# Substitutions in a minibinder against a DUF6950 protein

The target is a DUF6950 domain-containing protein from Alphaproteobacteria: MTRLPDWPERLAALITAAERRPFDAARWNCGRFAMATVVACTGERPSWQHCPTLAEMADTAGYPRVPVPFAGAGDVVLAANPDRLGVVLDAGRAAFVGASGLVRLPITACAIAWRVG

The starting design is a 91-residue minibinder: MRKLTEAEWFAALKAIRRALEEGLISEEEFDDLLTLVKVYYEKSQGVPPSLPIQAREFLRRKEEHPEKFRKMHERAYEEGWIPFSPEEAAQ

Predicted structure:
């Protein structure tokens, strides 16, 4: 277990700060957002390596995949079409970077989840 | 407690969303029903809450307003949106 004791508050603060932050291919994309949420929860950067797909990249950090129904707040998820990394917020939604800030998708739209911490 | 399957979880979330889209439930009821299903799912699997703040707040609100939550839950069960009754969830 690697989450900080105050991870729920740290995650909430990150989500608030990111709420209106627009997508930027170089500076603020789905990978950087997912990395920021992992840092908020654990205090450490994931050691993701470059891979042909986002799923392969997320696998490289050593966080185990979990069934999507088990994913909880702060866990990383993948939504397809297009492939995007995001973070679970609550029982039914995950957040992803959009053009004008965060967008929320139903958790049932997520294909893969990784347990962070 | 009866173990909720992943298929039942998917079906419940989709049914609850459809109920919201059809105007049968409010956004508050939508959020509460999603939380109810998640709490039940995790409890039925014997795992700790993956949404600890939301689960604690949900349970606190349910304890403070038991008839409101029971009525919402009973309706959802009777309509077939969720596959477990208030009695099953109370165990």

All structures and binding outcomes here are computed predictions, and none comes from an experiment.

## The site

In the starting model, binder helix 1 lies against target Val68, Pro69 and the stretch from Pro106 to Thr108. Helix 2 meets target Pro69 to Ala71, Ala91 and Arg93. The following loop and helix 3 reach target Gly72, Ala73, Leu89 to Ala91, Trp7 and Pro8. Much of this surface consists of prolines and small residues, so it offers both nonpolar packing and accessible backbone.

Each trial alters the parent sequence, meaning the best design up to that point, and is compared with it.

## Trial 1: Y41L/L51D

The binder bearing Y41L/L51D is predicted to stick to the target better than the parent sequence. In helix 2, Leu41 covers target Pro69 and Phe70 as the tyrosine did, so an aromatic ring seems unnecessary. In the loop, Leu51 lay against target Gly72, Ala73, Asp90 and Ala91, whereas Asp51 only grazes Ala73. Binder Gln54 also loses its hydrogen bond to the backbone of target Leu89.

These losses do not explain the gain, and neither substitution can be credited alone. Both are carried forward.

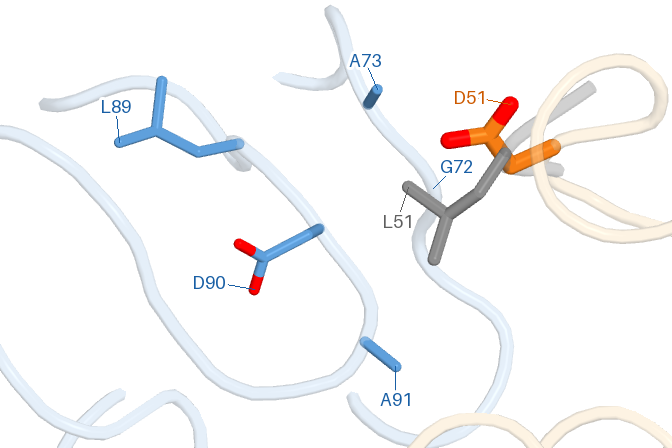
L51D, with the old side chain in gray, the new one in orange, and target Gly72, Ala73, Leu89, Asp90 and Ala91 in blue. Dashes in these pictures mark polar contacts in a single prediction; the text follows the consensus of the predictions, so the two can differ.

## Trial 2: K38H

Swapped into the parent sequence, K38H severely impairs predicted binding. Lys38, in helix 2, hydrogen-bonds to the backbone of target Pro69 and Ala71 while resting against Ala91. The variant cannot be placed reliably on the target. Histidine is shorter, stiffer and usually neutral, so it probably cannot replace a charged amine reaching toward backbone carbonyls. Lys38 stays.

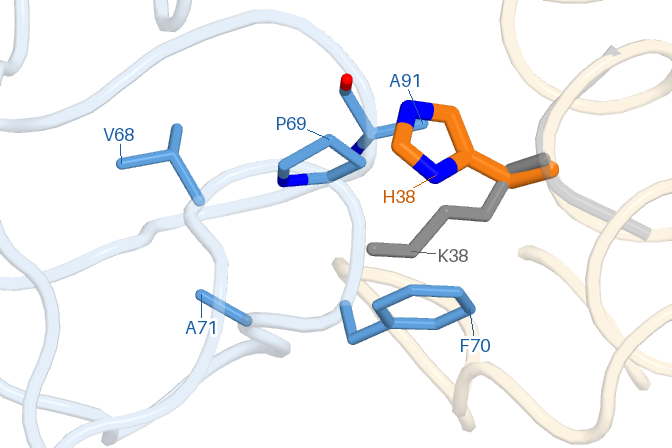
K38H laid onto the parent's pose, beside target Pro69, Ala71 and Ala91.

## Trial 3: I53E

Against the target, I53E makes for a far worse binder in the model. Ile53, in helix 3, touches target Pro8, and with glutamate there is no dependable arrangement of the complex. A plausible reason is that a carboxylate is costly to take out of water, and a proline ring offers it no polar partner. The parent sequence keeps Ile53.

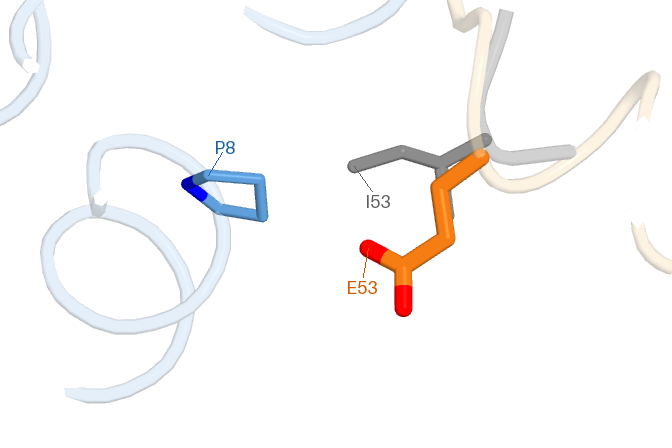
I53E superimposed on the parent's pose, next to target Pro8.

## Trial 4: R17E

The binder is altered by R17E, and its predicted grip on the target tightens. Like the arginine, Glu17 in helix 1 leans on target Pro106, but it adds a hydrogen bond to Thr108. Elsewhere, binder Lys14 gains contact with target Thr108 as binder Trp9 loses it, and binder Leu34 meets target Gly92.

Carboxylates are good hydrogen-bond acceptors, and the new bond is a likely source of the improvement. R17E joins the parent sequence.

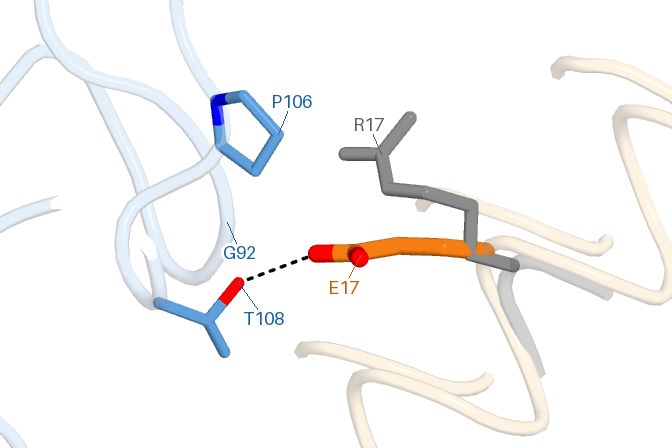
R17E with target Gly92, Pro106 and Thr108.

## Trial 5: F10W

With F10W, the binder is expected to hold the target much less well than the parent sequence does. Phe10 in helix 1 sits against target Thr108, and tryptophan reaches Val68 as well. Binder Ile53 picks up contact with target Pro8, but binder Lys14 and Glu42 part from target Thr108 and Phe70, respectively.

The larger ring may disturb how the helices settle, so that touching more of the target locally costs fit elsewhere. Phe10 is retained.

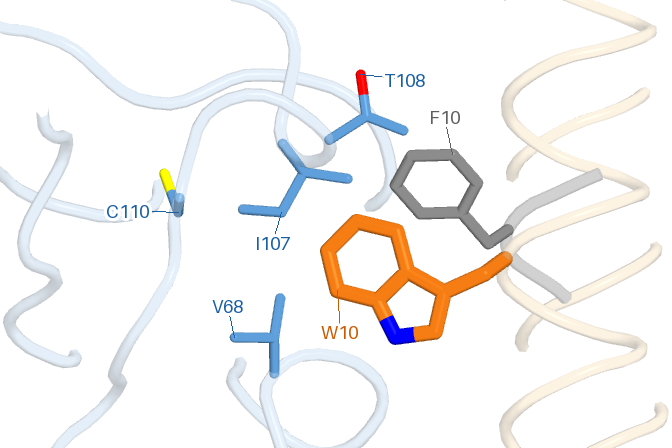
F10W among target Val68, Ile107, Thr108 and Cys110.

## Trial 6: K14H

Introducing K14H sharply reduces computed binding. Both lysine and histidine contact target Thr108 from helix 1, but in the variant binder Glu17 no longer rests on target Pro106. A rigid ring might crowd this neighbor one helical turn away, although so small a contact change hardly explains so large a drop. The substitution is discarded.

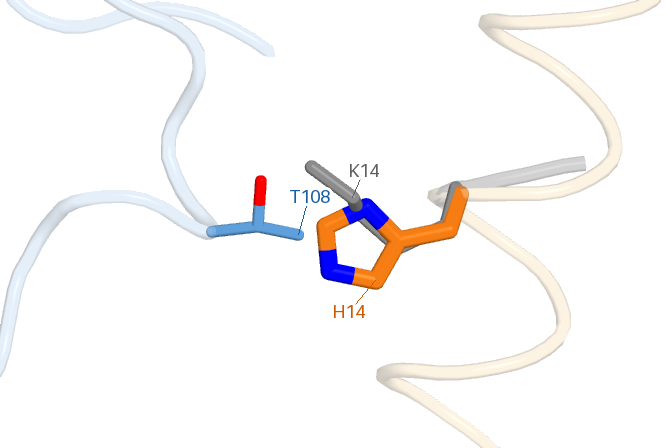
K14H beside target Thr108.

## Trial 7: E17N/E42Y

E17N/E42Y makes for a much poorer predicted binder. In the parent sequence, Glu17 engages target Pro106 and Thr108, while Glu42 in helix 2 lies against target Phe70. The variant yields no trustworthy complex. Asparagine may be too short for the hydrogen bond, or tyrosine too bulky beside Phe70, and the trial cannot separate these ideas. Neither substitution is kept.

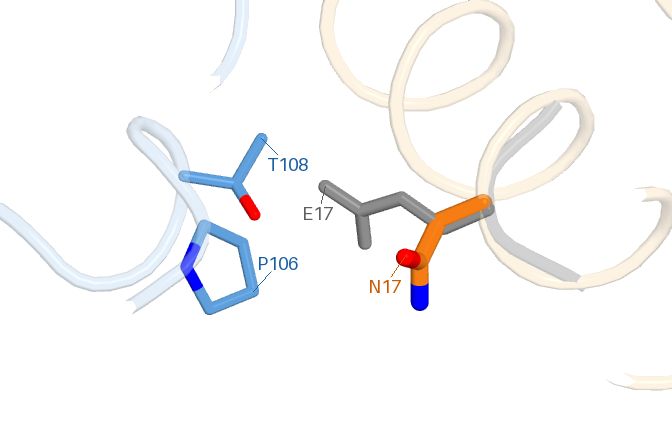
E17N overlaid on the parent's pose, with target Pro106 and Thr108.

## Trial 8: E17N/L41R

The binder receives E17N/L41R, and its modelled grip loosens greatly. Again its placement is uncertain. Besides replacing Glu17, this pair puts a charge where Leu41 covered the nonpolar rings of target Pro69 and Phe70.

E17N is common to this trial and the previous one, which makes it suspect, but each of its partners could be harmful alone. The parent sequence is unchanged.

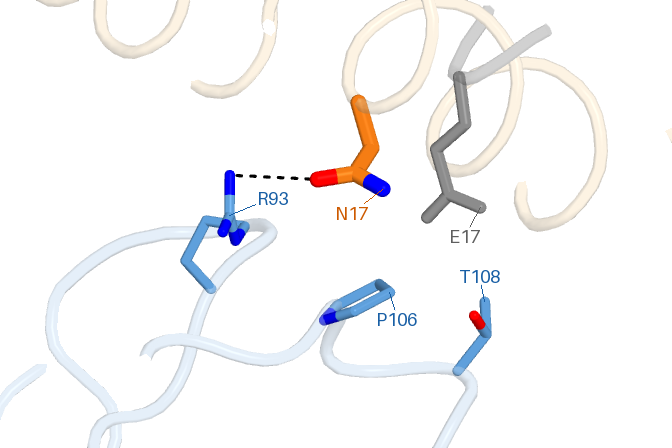
E17N near target Arg93, Pro106 and Thr108.

## Trial 9: L34T

The binder carrying L34T is predicted to stick better than the parent sequence. Leu34 in helix 2 touched target Gly92, and the smaller threonine touches both Ala91 and Gly92. Helix 1 adjusts too: Glu6 moves from target Pro69 to Pro67, Trp9 trades target Ile107 for Phe70, Phe10 gains target Val68, and Leu13 leaves target Thr108.

A compact side chain may let helix 2 sit more snugly against this alanine-glycine loop. L34T is carried forward.

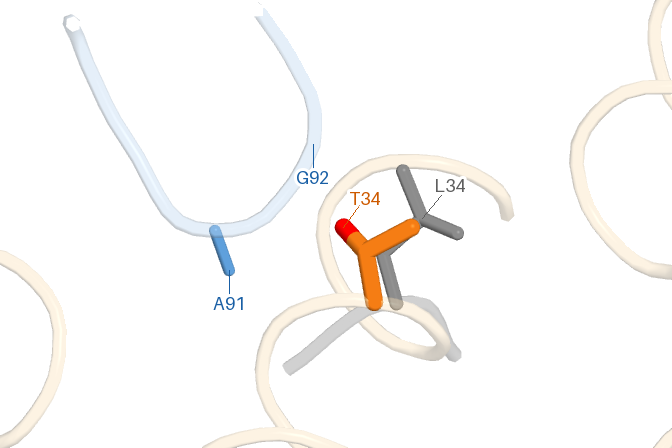
L34T facing target Ala91 and Gly92.

## Trial 10: F30M/K38T

Placed in the parent sequence, F30M/K38T badly impairs computed binding. Both positions are in helix 2, where Phe30 lies over target Gly92 and Arg93, and Lys38 bonds to the backbone of target Pro69 and Ala71. No reliable pose emerges. Threonine probably lacks the necessary reach, which agrees with K38H, though losing the ring at position 30 may contribute. Both substitutions are dropped.

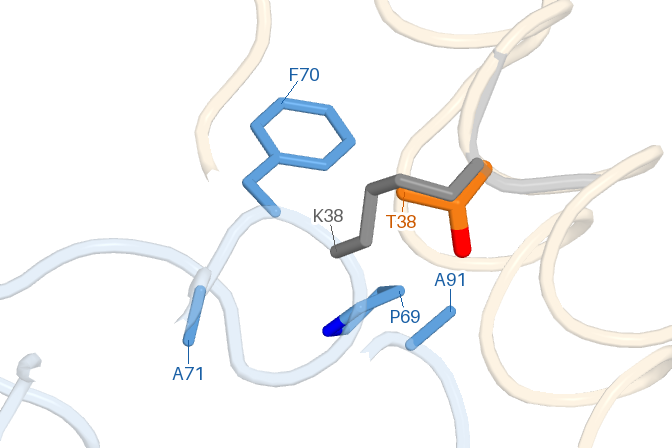
K38T laid onto the parent's pose, with target Pro69, Phe70, Ala71 and Ala91.

## Trial 11: E17D/D51P

In the model, E17D/D51P gives a far weaker binder. Asp17 keeps the negative charge and the contact with target Pro106 but lacks the hydrogen bond to Thr108. Pro51 meets target Trp7, whereas Asp51 met Ala73, and binder Trp9 loses target Phe70.

Length may therefore matter at position 17, but proline also restricts the backbone and could be reshaping the loop. The pair is not adopted.

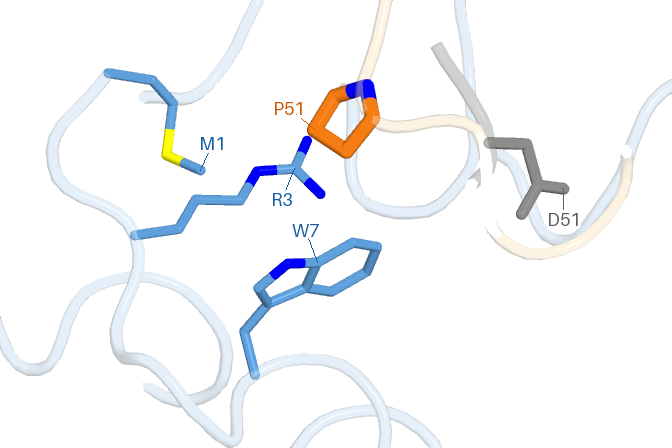
D51P, with the old binder laid onto the new pose, near target Met1, Arg3 and Trp7.

## Trial 12: E6D

The binder is altered by E6D, and its predicted grip stays about as it was. Near the start of helix 1, Asp6 keeps glutamate's contact with target Pro67 and adds Phe70, which binder Trp9 gives up. The exchange may roughly balance, and either acidic side chain seems acceptable. The parent sequence keeps Glu6.

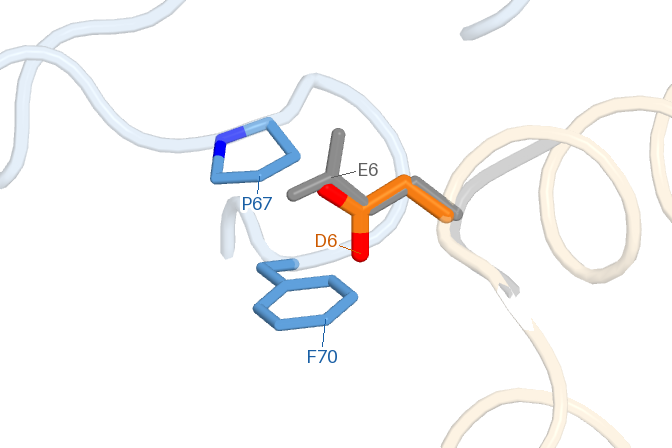
E6D alongside target Pro67 and Phe70.

## Trial 13: F30Y/T34L

The binder bearing F30Y/T34L is computed to stick far worse than the parent sequence. Tyr30 retains target Arg93 but loses Gly92, and Leu34 only brushes target Ala91 and Gly92, where threonine sat closely. Binder Gln54 also loses a hydrogen bond that it makes in the parent to the backbone of target Ala91.

Reversing L34T should cost something, given trial 9, but the share due to the new hydroxyl at position 30 is unknown. Phe30 and Thr34 remain.

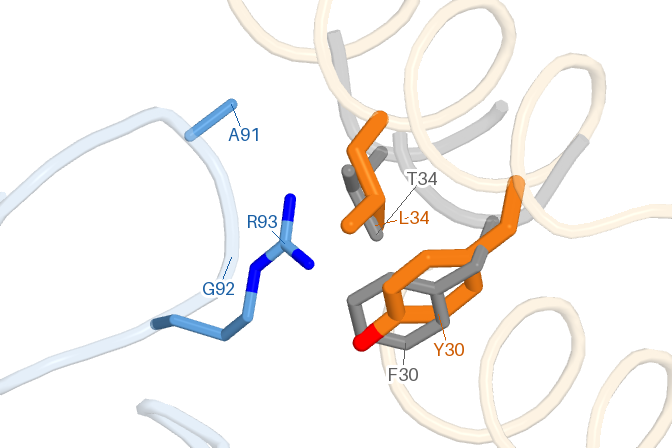
F30Y/T34L opposite target Ala91, Gly92 and Arg93.

## Trial 14: W9M/T34N

Swapping in W9M/T34N greatly weakens predicted binding. Trp9 in helix 1 spanned target Pro69 and Phe70, while methionine reaches only Pro69, and binder Phe10 loses target Val68. Asn34 still touches target Ala91 and Gly92.

Losing tryptophan's broad face is one reasonable explanation, and a poorer fit of the more polar asparagine is another. Neither substitution goes forward.

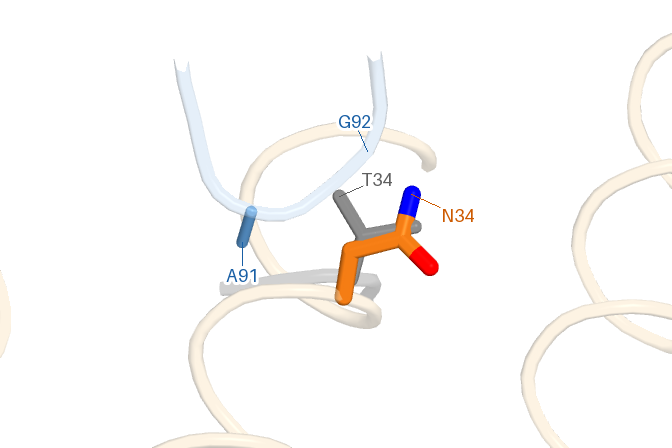
T34N with target Ala91 and Gly92.

## Trial 15: L13M/Q54W

Against the target, L13M/Q54W makes for a better predicted binder. In helix 1, Leu13 touched target Pro69, whereas Met13 reaches Thr108. In helix 3, Trp54 keeps glutamine's contact with target Asp90 but gives up the backbone hydrogen bond to Ala91. Binder Glu6 returns from target Pro67 to Pro69, and binder Trp9 from target Phe70 to Ile107. Binder Val47 gains target Phe70, while binder Phe10 leaves target Val68.

Packing by the flexible methionine, the broad tryptophan or both may outweigh the lost bond. They enter the parent sequence together.

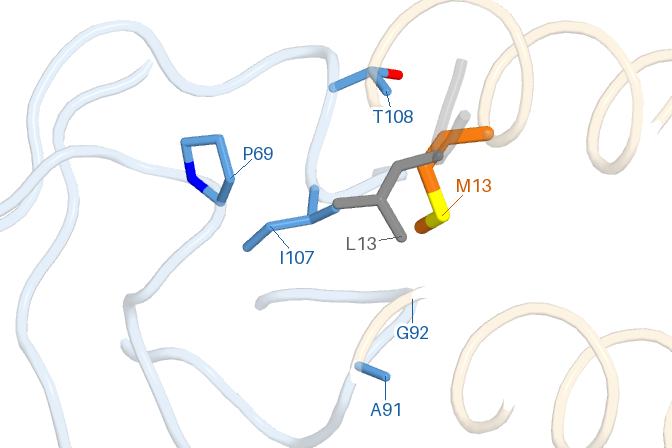
L13M amid target Pro69, Ala91, Gly92, Ile107 and Thr108.

## Trial 16: K14L/L41G

The binder takes on K14L/L41G, and its computed hold becomes much looser. Leu14 contacts target Thr108 as lysine did. Gly41, however, loses target Pro69 and scarcely reaches Phe70. Glycine removes nonpolar surface and tends to destabilize helices, making it a likely cause, but K14H suggests that position 14 is sensitive too. Both substitutions are set aside.

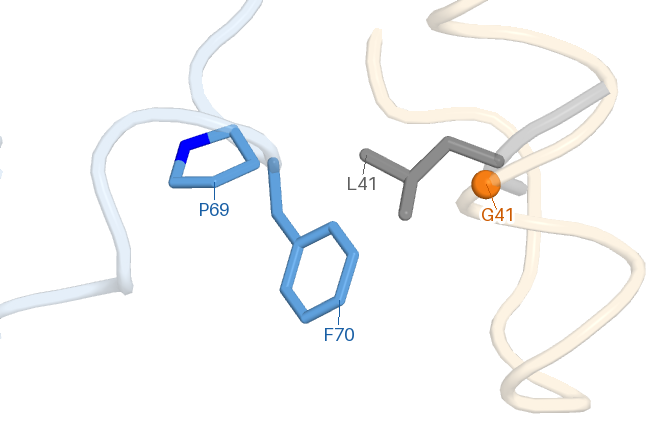
L41G beside target Pro69 and Phe70.

## The resulting design

The best design overall comes from trial 15 and carries L13M/R17E/L34T/Y41L/L51D/Q54W. It is predicted to bind far better than the start, and its interface is modelled with confidence.

Its sequence is: MRKLTEAEWFAAMKAIERALEEGLISEEEFDDLTTLVKVYLEKSQGVPPSDPIWAREFLRRKEEHPEKFRKMHERAYEEGWIPFSPEEAAQ

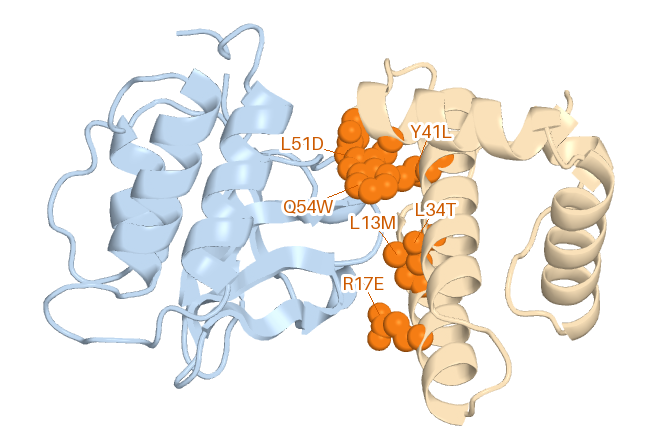
The whole final complex, with the target in pale blue, the binder in pale orange and side chains that differ from the start as orange spheres.

## What this target wants from a binder

Along binder helix 1, the predictions favor Trp9 against target Pro69 and Ile107, with Phe10, Met13 and Lys14 gathered around target Thr108. At position 17 they favor glutamate, which can rest on target Pro106 and hydrogen-bond to Thr108. Position 6 accepts either acidic residue.

Along helix 2, they favor Phe30 over target Gly92 and Arg93, a compact threonine at 34 against target Ala91 and Gly92, and a long lysine at 38 to reach the backbone of target Pro69 and Ala71. A nonpolar leucine at 41 suits target Pro69 and Phe70. In helix 3, hydrophobic Ile53 suits target Pro8. Support for binder Met13, Leu41, Asp51 and Trp54 comes only from paired substitutions, as does that for keeping Trp9 and Phe30.

The clearest things to avoid in the binder are tryptophan at 10, histidine at 14 or 38, and glutamate at 53, and leucine at 34 is less favored than threonine. Less certainly, because they appear only in pairs, the predictions disfavor shorter side chains at 17, arginine or glycine at 41, and proline at 51.